# Antibody variants against a PIN family toxin

The target was a putative toxin-antitoxin system toxin component of the PIN family, from the Terrabacteria group.

Target sequence: MRVVLDTNVLIAAFITQGVCSDLLEHCLRHHTLIVSEFILAEFRRHLVRKFKYSPGEVNEALELLMLKVKMAVPAELENPVCRDPDDDFILGTALAGSAACIVTGDKDLLSLKKYKEIDIISPAQFGEYEARRQR

Starting antibody Fv: VH: QVQLVQSGAEVKKPGSSVKVSCKASGGNTSLRNLHWVRQAPGQGLEWMGGIIRLFDGEDYNQRFKGRVTITADESTSTAYMELSSLRSEDTAVYYCARDLITPSGPFGLEYWGQGTLVTVSS VL: DIVMTQTPLSLSVTPGQPASISCRSSQSLLDVLGLNLLHWYLQKPGQSPQLLIYFASRRLSGVPDRFSGSGSGTDFTLKISRVEAEDVGVYYCMQEYDSPDTFGQGTKLEIK

Computed backbone of the complex, before any changes:
């Protein structure tokens, strides 16, 4: 299935071992991971500014990731949805990529539960979600 | 459209501190990705620091070495920049500015406050 | 810090004539996504800066098409195909490739 991981899940997968890194590895092996220029640019910005990685280190990580993901240009939403309009770009990415789900820890996104035909779930919920859809 | 409205001009003595406010109103009032840029009289633009969107943190220009503190109060949609241990060379117009929000790339400081003149003199 | 160098620092142009401003960075601003993390701003007299072009070549909505940006890596150019009176001000390039963000010195555009 086509899956969008939001930017903070991608960052967590990169900087720590745990649920997010396992999820990223699993999705890269078994699903189609959808990203956008927005998601990857935000990923780069935060690793450089917040986590103080060098641009070279982040570029190496991005280069490996880009070999395995599918790029989408975020669809423009008809109306604003999220309290933070930057989160609307996550919804737009999922729409443009025809994603089955968005995986996020963001409570504002999670409170939507679903947007159009796209399910919004936490990293911890992904395993059960995946199992239900395979049936 | 979002508007960024800053506090009024201030005159300060060397060694003191100044705290400039920036209130977001209209459209999107998020304070994420809000930056502070200053301009000394007759001089160019200098980036001071900014608020980082996803992890509730700040990035600072090390040139200011701990003299700058950037904070935000989301309940009032107001950001603050405090500059301590003021010197005469800190006389400048201080701007708040926020990233562009578009489907194709929200980069670049699209929205700017009107600026706040801070004069440091004895 | 990445040093941004603009040339010329001052430019005087007859209305209707073209103008060209150069910006050079001390290191490449091209990321692995193919984006040049370089932006152009105009500060009109007595005003706050305004964004014209982001990612070196992408014109912000509402900016006249007589403004164009080009270049990649370390060398960038802002062009105005036909200068108008409203284009007067100081032009700045800015990089966000690495922290801290840094600006060029500015290029003052005046009408002859």
């Amino acid at each position: 299935m086509r899956v969008v991981l939001d930017t903070n899940v991608l960052i967590a997968a990169f900087i720590t071992q745990g649920v997010c890194s396992d999820l990223l590895e699993h999705c890269l092996r078994h699903h189609t991971l959808i990203v956008s220029e927005f998601i990857l640019a935000e990923f780069r910005r935060h690793l450089v500014r917040k986590f103080k990685y060098s641009p070279g280190e982040v570029n190496e990580a991005l280069e490996l990731l880009m070999l395995k993901v599918k790029m989408a240009v975020p669809a423009e939403l008809e109306n604003p949805v999220c309290r933070d309009p930057d989160d609307d770009f996550i919804l737009g990415t999922a729409l443009a990529g025809s994603a089955a789900c968005i995986v996020t820890g963001d409570k504002d996104l999670l409170s939507l539960k679903k947007y159009k035909e796209i399910d919004i779930i936490s990293p911890a919920q992904f395993g059960e979600y995946e199992a239900r859809r395979q049936r | 459209q979002v508007q960024l409205v800053q506090s009024g001009a201030e005159v300060k003595k060397p060694g003191s501190s100044v705290k400039v406010s920036c209130k977001a109103s209209g459209g999107n009032t998020s304070l994420r990705n809000l930056h502070w840029v200053r301009q000394a009289p007759g001089q160019g633009l200098e980036w001071m620091g900014g608020i980082i969107r996803l992890f509730d943190g700040e990035d600072y220009n090390q040139r200011f070495k701990g003299r700058v503190t950037i904070t935000a109060d989301e309940s009032t949609s107001t950001a603050y920049m405090e500059l301590s241990s003021l010197r005469s060379e800190d006389t400048a117009v201080y701007y708040c500015a926020r990233d562009l929000i578009t489907p194709s790339g929200p980069f670049g400081l699209e929205y700017w406050g009107q600026g706040t003149l801070v004069t440091v003199s004895s | 810090d990445i040093v941004m160098t603009q040339t010329p620092l001052s430019l005087s142009v007859t209305p209707g004539q073209p103008a060209s401003i150069s910006c050079r960075s001390s290191q490449s601003l091209l990321d692995v996504l193919g984006l040049n993390l370089l932006h152009w701003y105009l500060q009109k007299p007595g005003q706050s800066p305004q964004l014209l072009i982001y990612f070196a070549s992408r014109r912000l909505s509402g900016v006249p098409d007589r403004f164009s940006g080009s270049g990649s890596g370390t060398d960038f150019t802002l062009k105005i195909s036909r200068v108008e009176a409203e284009d007067v001000g100081v032009y700045y390039c800015m990089q966000e490739y690495d922290s801290p963000d840094t600006f060029g010195q500015g290029t003052k555009l005046e009408i002859k």

All structures and binding effects here were computed, and none was measured in the laboratory.

## Variant 1: H:I52→L + L:D31→E

H:I52 in CDR-H2 lay against target H46, R49 and K50, and L:D31 in CDR-L1 against R44. (H: and L: mark the sequentially numbered heavy and light chains; unprefixed residues are the target's.) Together, the swaps were predicted to be advantageous and became the baseline.

Leucine kept the same partners, glutamate only grazed R44, N59 and L62, and H:R53 lost its salt bridges to D84 and D86. These contacts did not explain the gain.

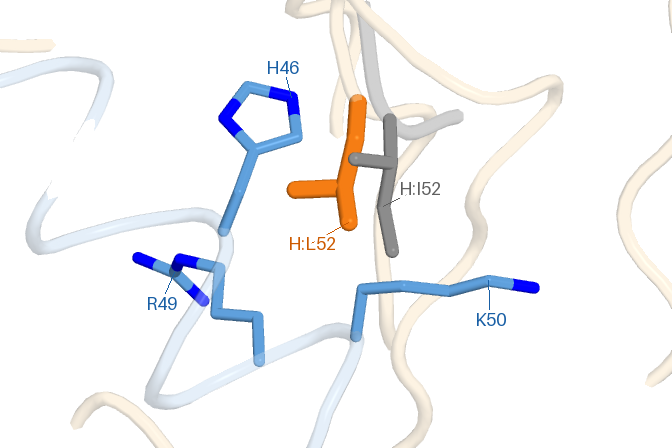
H:I52→L, with the old side chain gray, the new one orange, and target H46, R49 and K50 blue. Only one of the repeated predictions is pictured each time, with dashes for its possible hydrogen bonds; only those that persist from model to model count as bonds in the text.

## Variant 2: H:L54→A + H:I101→F

H:L54 in CDR-H2 nestled against T7, N8 and H46, while H:I101 in CDR-H3 touched F38, E42 and F89. The predicted effect was negative.

Alanine retained only H46, phenylalanine kept isoleucine's partners, and H:S30 gained a hydrogen bond to D86. Lost packing at H:54 was a plausible cause, though neither swap was tested alone.

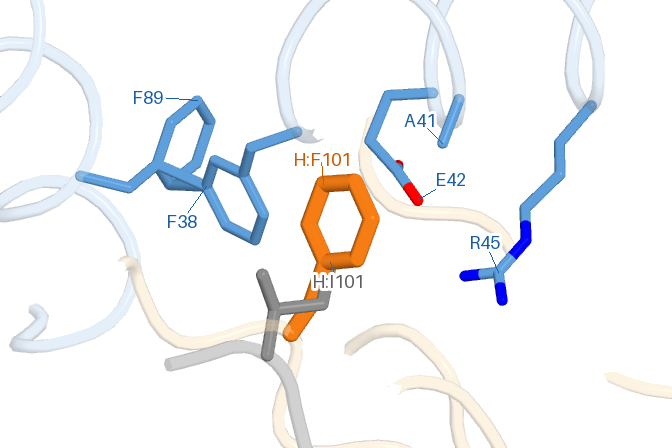
H:I101→F among target F38, E42, R45 and F89.

## Variant 3: H:I101→L

The isoleucine contacting F38, E42 and F89 became its isomer, leucine. This was predicted to be tolerated, and the baseline stayed.

Leucine traded F38 for a backbone hydrogen bond with D86, and H:S104 reached E76. Gains and losses may have cancelled.

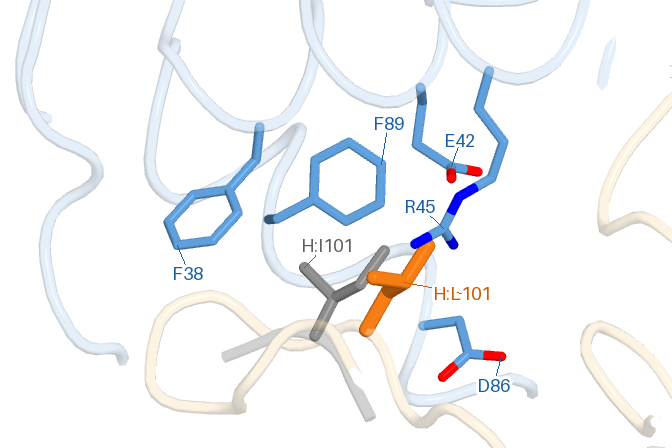
H:I101→L near target F38, E42, D86 and F89.

## Variant 4: H:L54→N

A polar amide replaced the leucine resting on T7, N8 and H46. Predicted affinity decreased sharply.

Asparagine kept N8 and H46, including the backbone hydrogen bond to H46, but lost T7. A new salt bridge from H:R32 to D87 did not compensate. Because the two side chains are similar in size, the result suggested a need for nonpolar surface here.

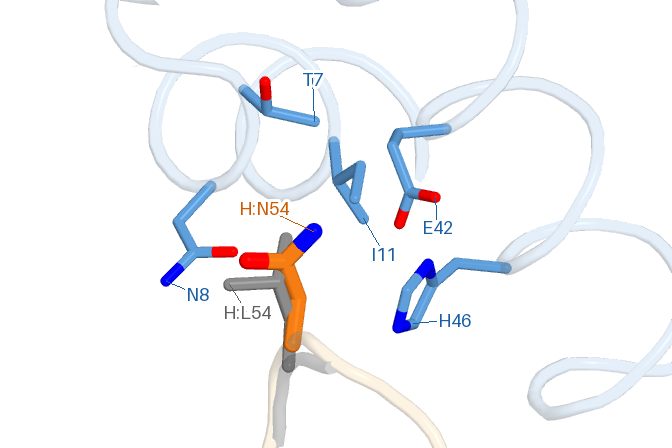
H:L54→N beside target T7, N8 and H46.

## Variant 5: H:R53→Q

H:R53 in CDR-H2 formed salt bridges with E42 and D87, leaned on D86, and made a backbone hydrogen bond with H46. Glutamine was expected to hurt.

It still touched E42, H46 and D86 and hydrogen-bonded to D86, but the salt bridges disappeared. A neutral amide was probably a poor substitute for positive charge among these carboxylates.

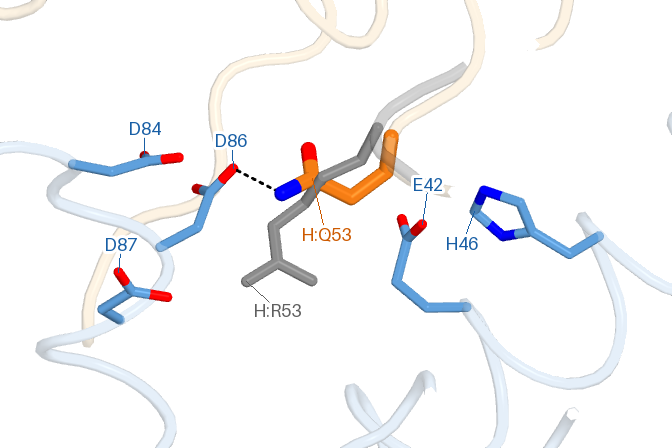
H:R53→Q with target E42, H46, D86 and D87.

## Variant 6: H:R32→W

In CDR-H1, H:R32 lay against D84 in a salt bridge. Swapping in tryptophan was predicted to be harmful.

The ring only brushed D84. Its bulk apparently could not replace the charge pairing.

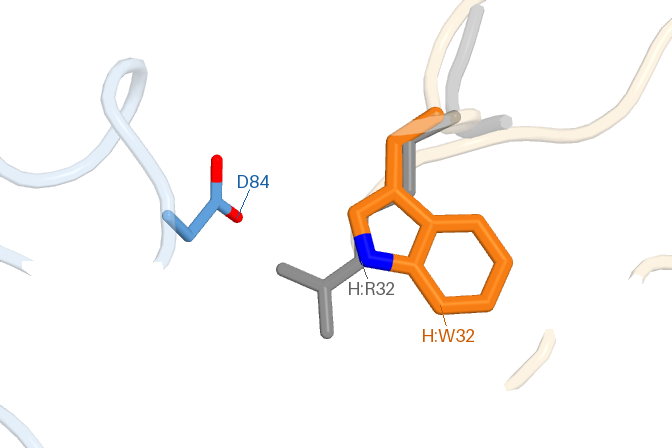
H:R32→W next to target D84.

## Variant 7: H:L54→T

Threonine, smaller and bearing a hydroxyl, took leucine's place against T7, N8 and H46. The swap was predicted to be damaging.

Threonine hydrogen-bonded to N8 and H46 but, like alanine and asparagine, lost T7. Burying a polar group costs its bonds to water, so the new hydrogen bonds were likely worth less than leucine's packing.

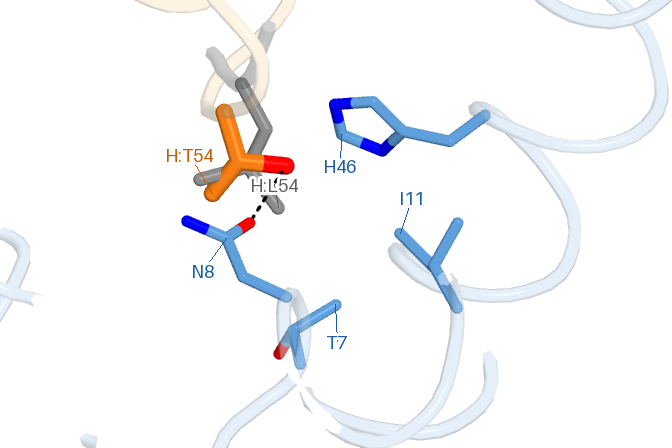
H:L54→T among target T7, N8, I11 and H46.

## Variant 8: H:P103→M

H:P103 in CDR-H3 sat against P74 and F89. Predicted affinity was essentially unchanged with methionine, which was not kept.

The longer side chain reached E76, L77 and D88 as well as F89. The cost of ordering a flexible residue may have offset its wider reach.

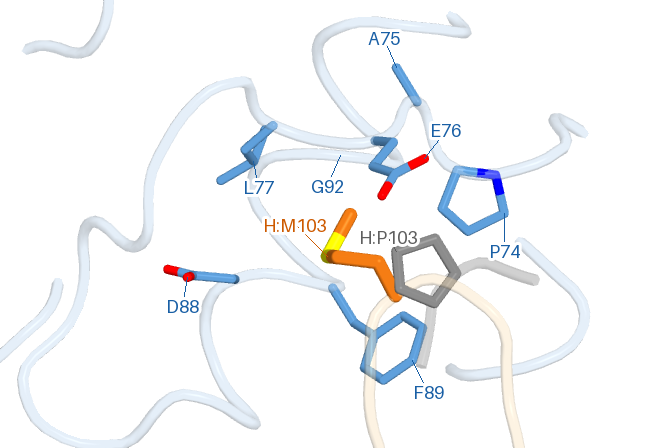
H:P103→M near target P74, E76, L77, D88 and F89.

## Variant 9: H:I101→V

This swap trimmed one carbon from the isoleucine facing F38, E42 and F89. It was predicted to be harmless, leaving the baseline in place.

Valine held F38 and F89 but lost E42, and H:P103 lost P74. Those contacts seemed to contribute little.

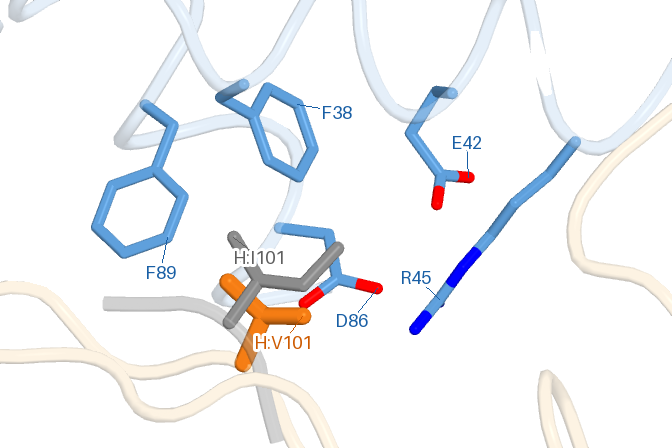
H:I101→V beside target F38, E42 and F89.

## Variant 10: H:R32→N + H:R53→Y

Two arginines were replaced: H:R32, paired with D84, and H:R53, paired with E42 and D87. The predicted effect was strongly negative.

The antibody could not be placed reliably on the target, so its new contacts were unknown. Removing both charges from the acidic patch was the likely cause, consistent with the single swaps at these positions.

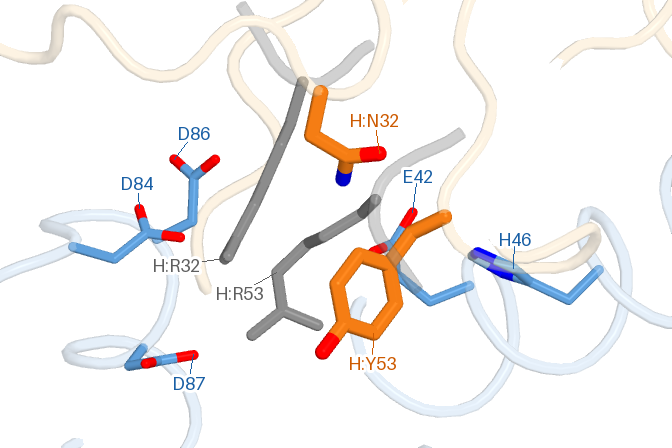
H:R32→N + H:R53→Y, laid onto the baseline pose, with target E42, D84, D86 and D87.

## Variant 11: H:R98→N

At the base of CDR-H3, H:R98 formed a salt bridge with D86. Asparagine was predicted to be tolerated but was not carried forward.

It made no stable target contact, while H:R53 picked up a salt bridge to D86. One arginine may have covered for the other.

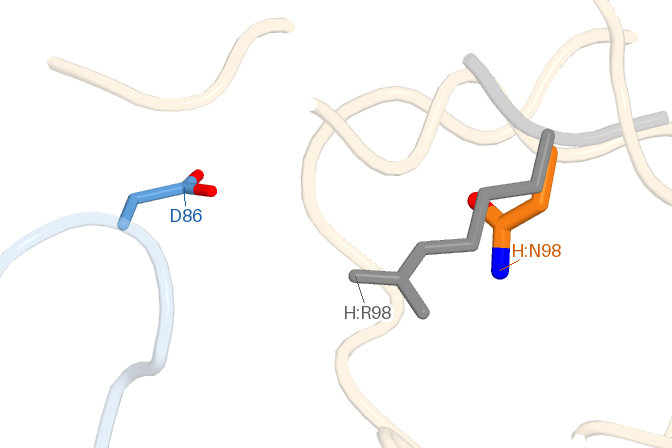
H:R98→N near target D86.

## Variant 12: L:E31→D

The glutamate skimming R44, N59 and L62 reverted to the starting aspartate. Predicted affinity increased, making this the baseline.

Aspartate settled against R44 again, and H:I101 gained contact with D86. The shorter acid probably fitted better beside R44. Only H:I52→L now separated the baseline from the start, so that swap accounted for the predicted gain in variant 1.

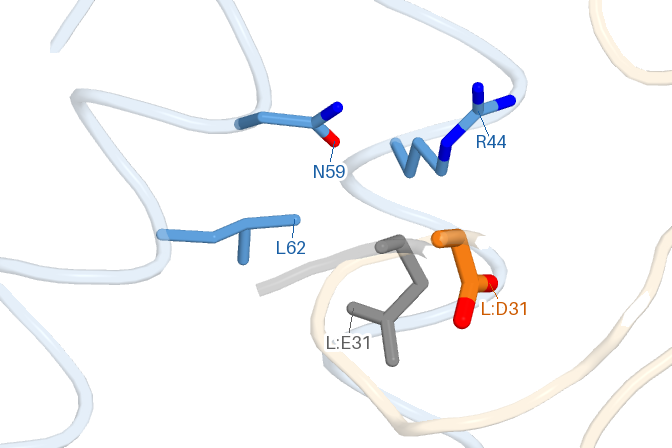
L:E31→D with target R44, N59 and L62.

## Variant 13: H:T102→M + H:P103→L

In CDR-H3, H:T102 lightly touched F38 and F89, while H:P103 rested on F89 and shared a backbone-to-backbone hydrogen bond with F38. The double swap was expected to hurt.

Methionine reached P85 and D88, but leucine found no lasting partner. The loop may have shifted unfavorably. Replacing this proline had been tolerated in variant 8, so its loss alone was not a sure explanation.

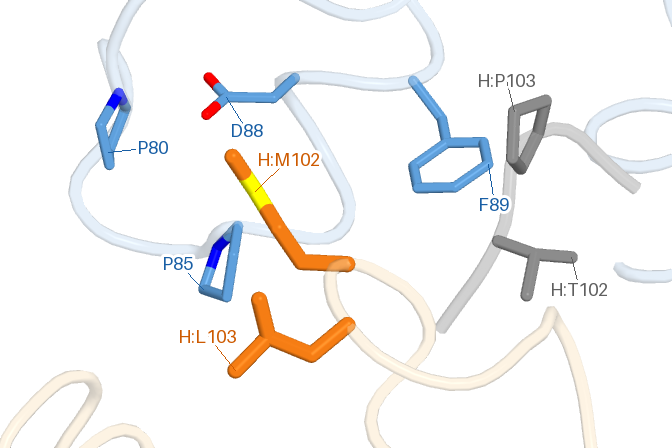
H:T102→M + H:P103→L, with the old binder laid onto the new pose, near target P85, D88 and F89.

## Variant 14: H:I101→R

H:I101, now against D86 and F89, became a long, positively charged arginine. The predicted effect was neutral, and isoleucine stayed.

Arginine formed a salt bridge with E42 but pressed against the like-charged R45, which lost its salt bridge to H:D99. H:R53, H:P103 and L:E96 gained contacts elsewhere. Attraction and repulsion perhaps balanced.

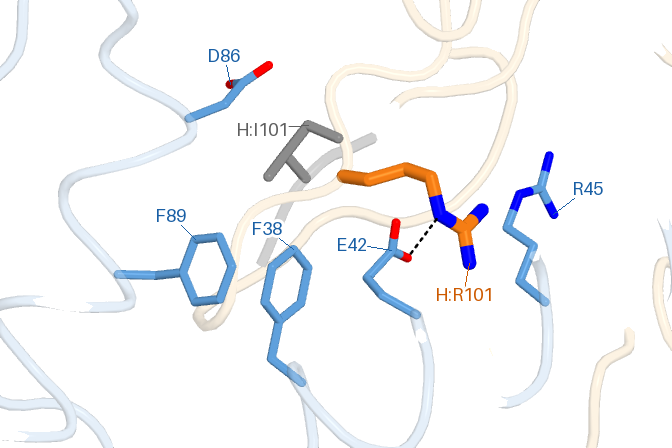
H:I101→R among target E42, R45, D86 and F89.

## Variant 15: H:R53→N

In this baseline, H:R53 formed salt bridges with E42, D84, D86 and D87 and also contacted F38 and H46. Asparagine was predicted to be severely damaging.

Only hydrogen bonds to E42 and H46 remained. Asparagine lacked arginine's charge and, unlike glutamine, did not reach D86, suggesting that length mattered too.

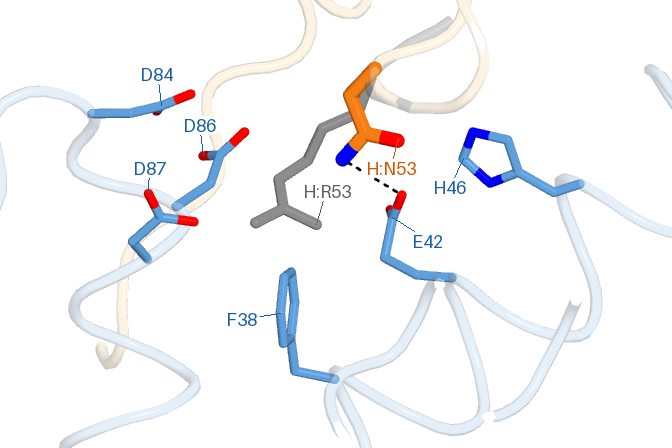
H:R53→N with target E42, H46, D84, D86 and D87.

## Variant 16: H:D99→L

H:D99 in CDR-H3 formed a salt bridge with R45. Swapping it for nonpolar leucine was expected to help, and the variant became the baseline.

Leucine scarcely met R45. In the light chain, L:E96 gained a backbone hydrogen bond with R49 and L:S99 came against R49, while L:D31 lost R44. Since L:E96 also paired with R45, the aspartate may not have repaid the cost of shedding its water.

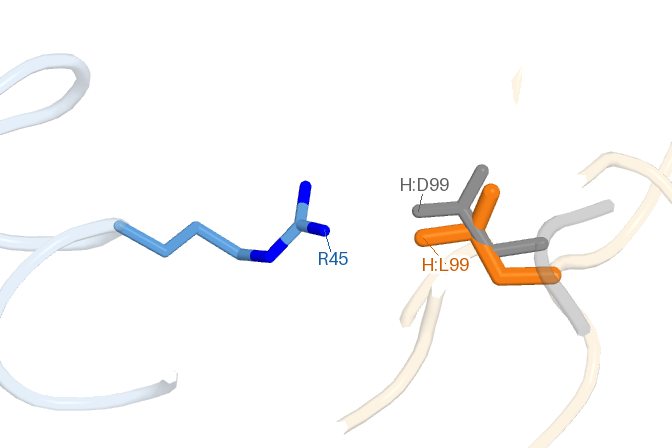
H:D99→L beside target R45.

## Variant 17: H:P106→A

H:P106 in CDR-H3 touched E42 and made a backbone hydrogen bond with R45. Alanine was predicted to be harmless but was not adopted.

Its backbone hydrogen bond went to E42 instead. Among other shifts, H:N33 bonded to R45, L:E96 moved its salt bridge from R45 to R49, and H:R53 lost its bridge to D84. The polar network seemed able to rearrange at little cost.

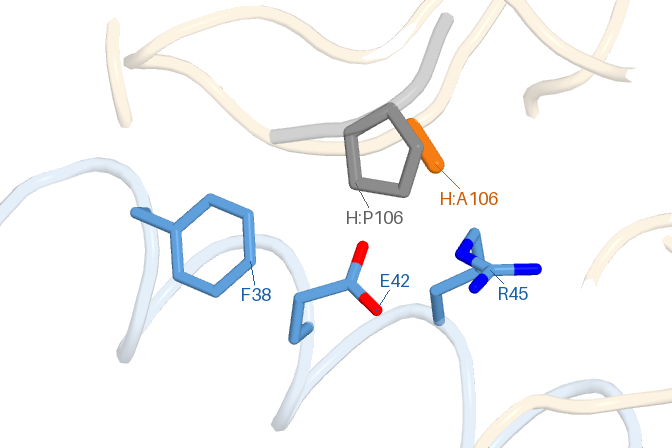
H:P106→A near target F38, E42 and R45.

## The final design: H:I52→L + H:D99→L

Variant 16 was the best overall, with predicted affinity far above the start and a confidently modelled interface.

Final sequence: VH: QVQLVQSGAEVKKPGSSVKVSCKASGGNTSLRNLHWVRQAPGQGLEWMGGILRLFDGEDYNQRFKGRVTITADESTSTAYMELSSLRSEDTAVYYCARLLITPSGPFGLEYWGQGTLVTVSS VL: DIVMTQTPLSLSVTPGQPASISCRSSQSLLDVLGLNLLHWYLQKPGQSPQLLIYFASRRLSGVPDRFSGSGSGTDFTLKISRVEAEDVGVYYCMQEYDSPDTFGQGTKLEIK

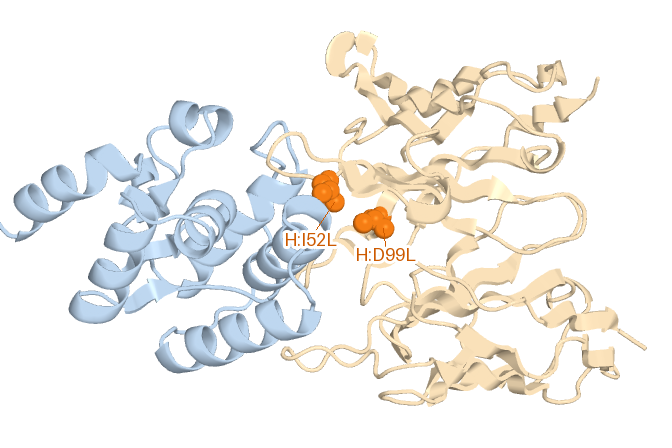
The final complex, with the target pale blue, the antibody pale orange, and H:L52 and H:L99 as orange spheres.

## What this target wants from a binder

The predictions favored long, positive side chains at the acidic patch: H:R53 against E42, D84, D86 and D87, and H:R32 against D84. Nearby, they favored hydrophobic packing, with H:L54 on T7 and H46 and H:L52 on H46, R49 and K50. Leucine was preferred to aspartate at H:99, and aspartate to glutamate at L:31.

H:F55, H:F107, L:V32, L:L33 and L:Y97 supplied further packing, and the acids H:D59, L:E96 and L:D101 met the basic stretch of R45, R49 and K52, though none was varied. H:98, H:101, H:103 and H:106 accepted the single swaps tried, without gain.

The predictions argued against neutralizing H:R32 or H:R53, putting a small or polar residue at H:54, and enlarging H:102 and H:103 together.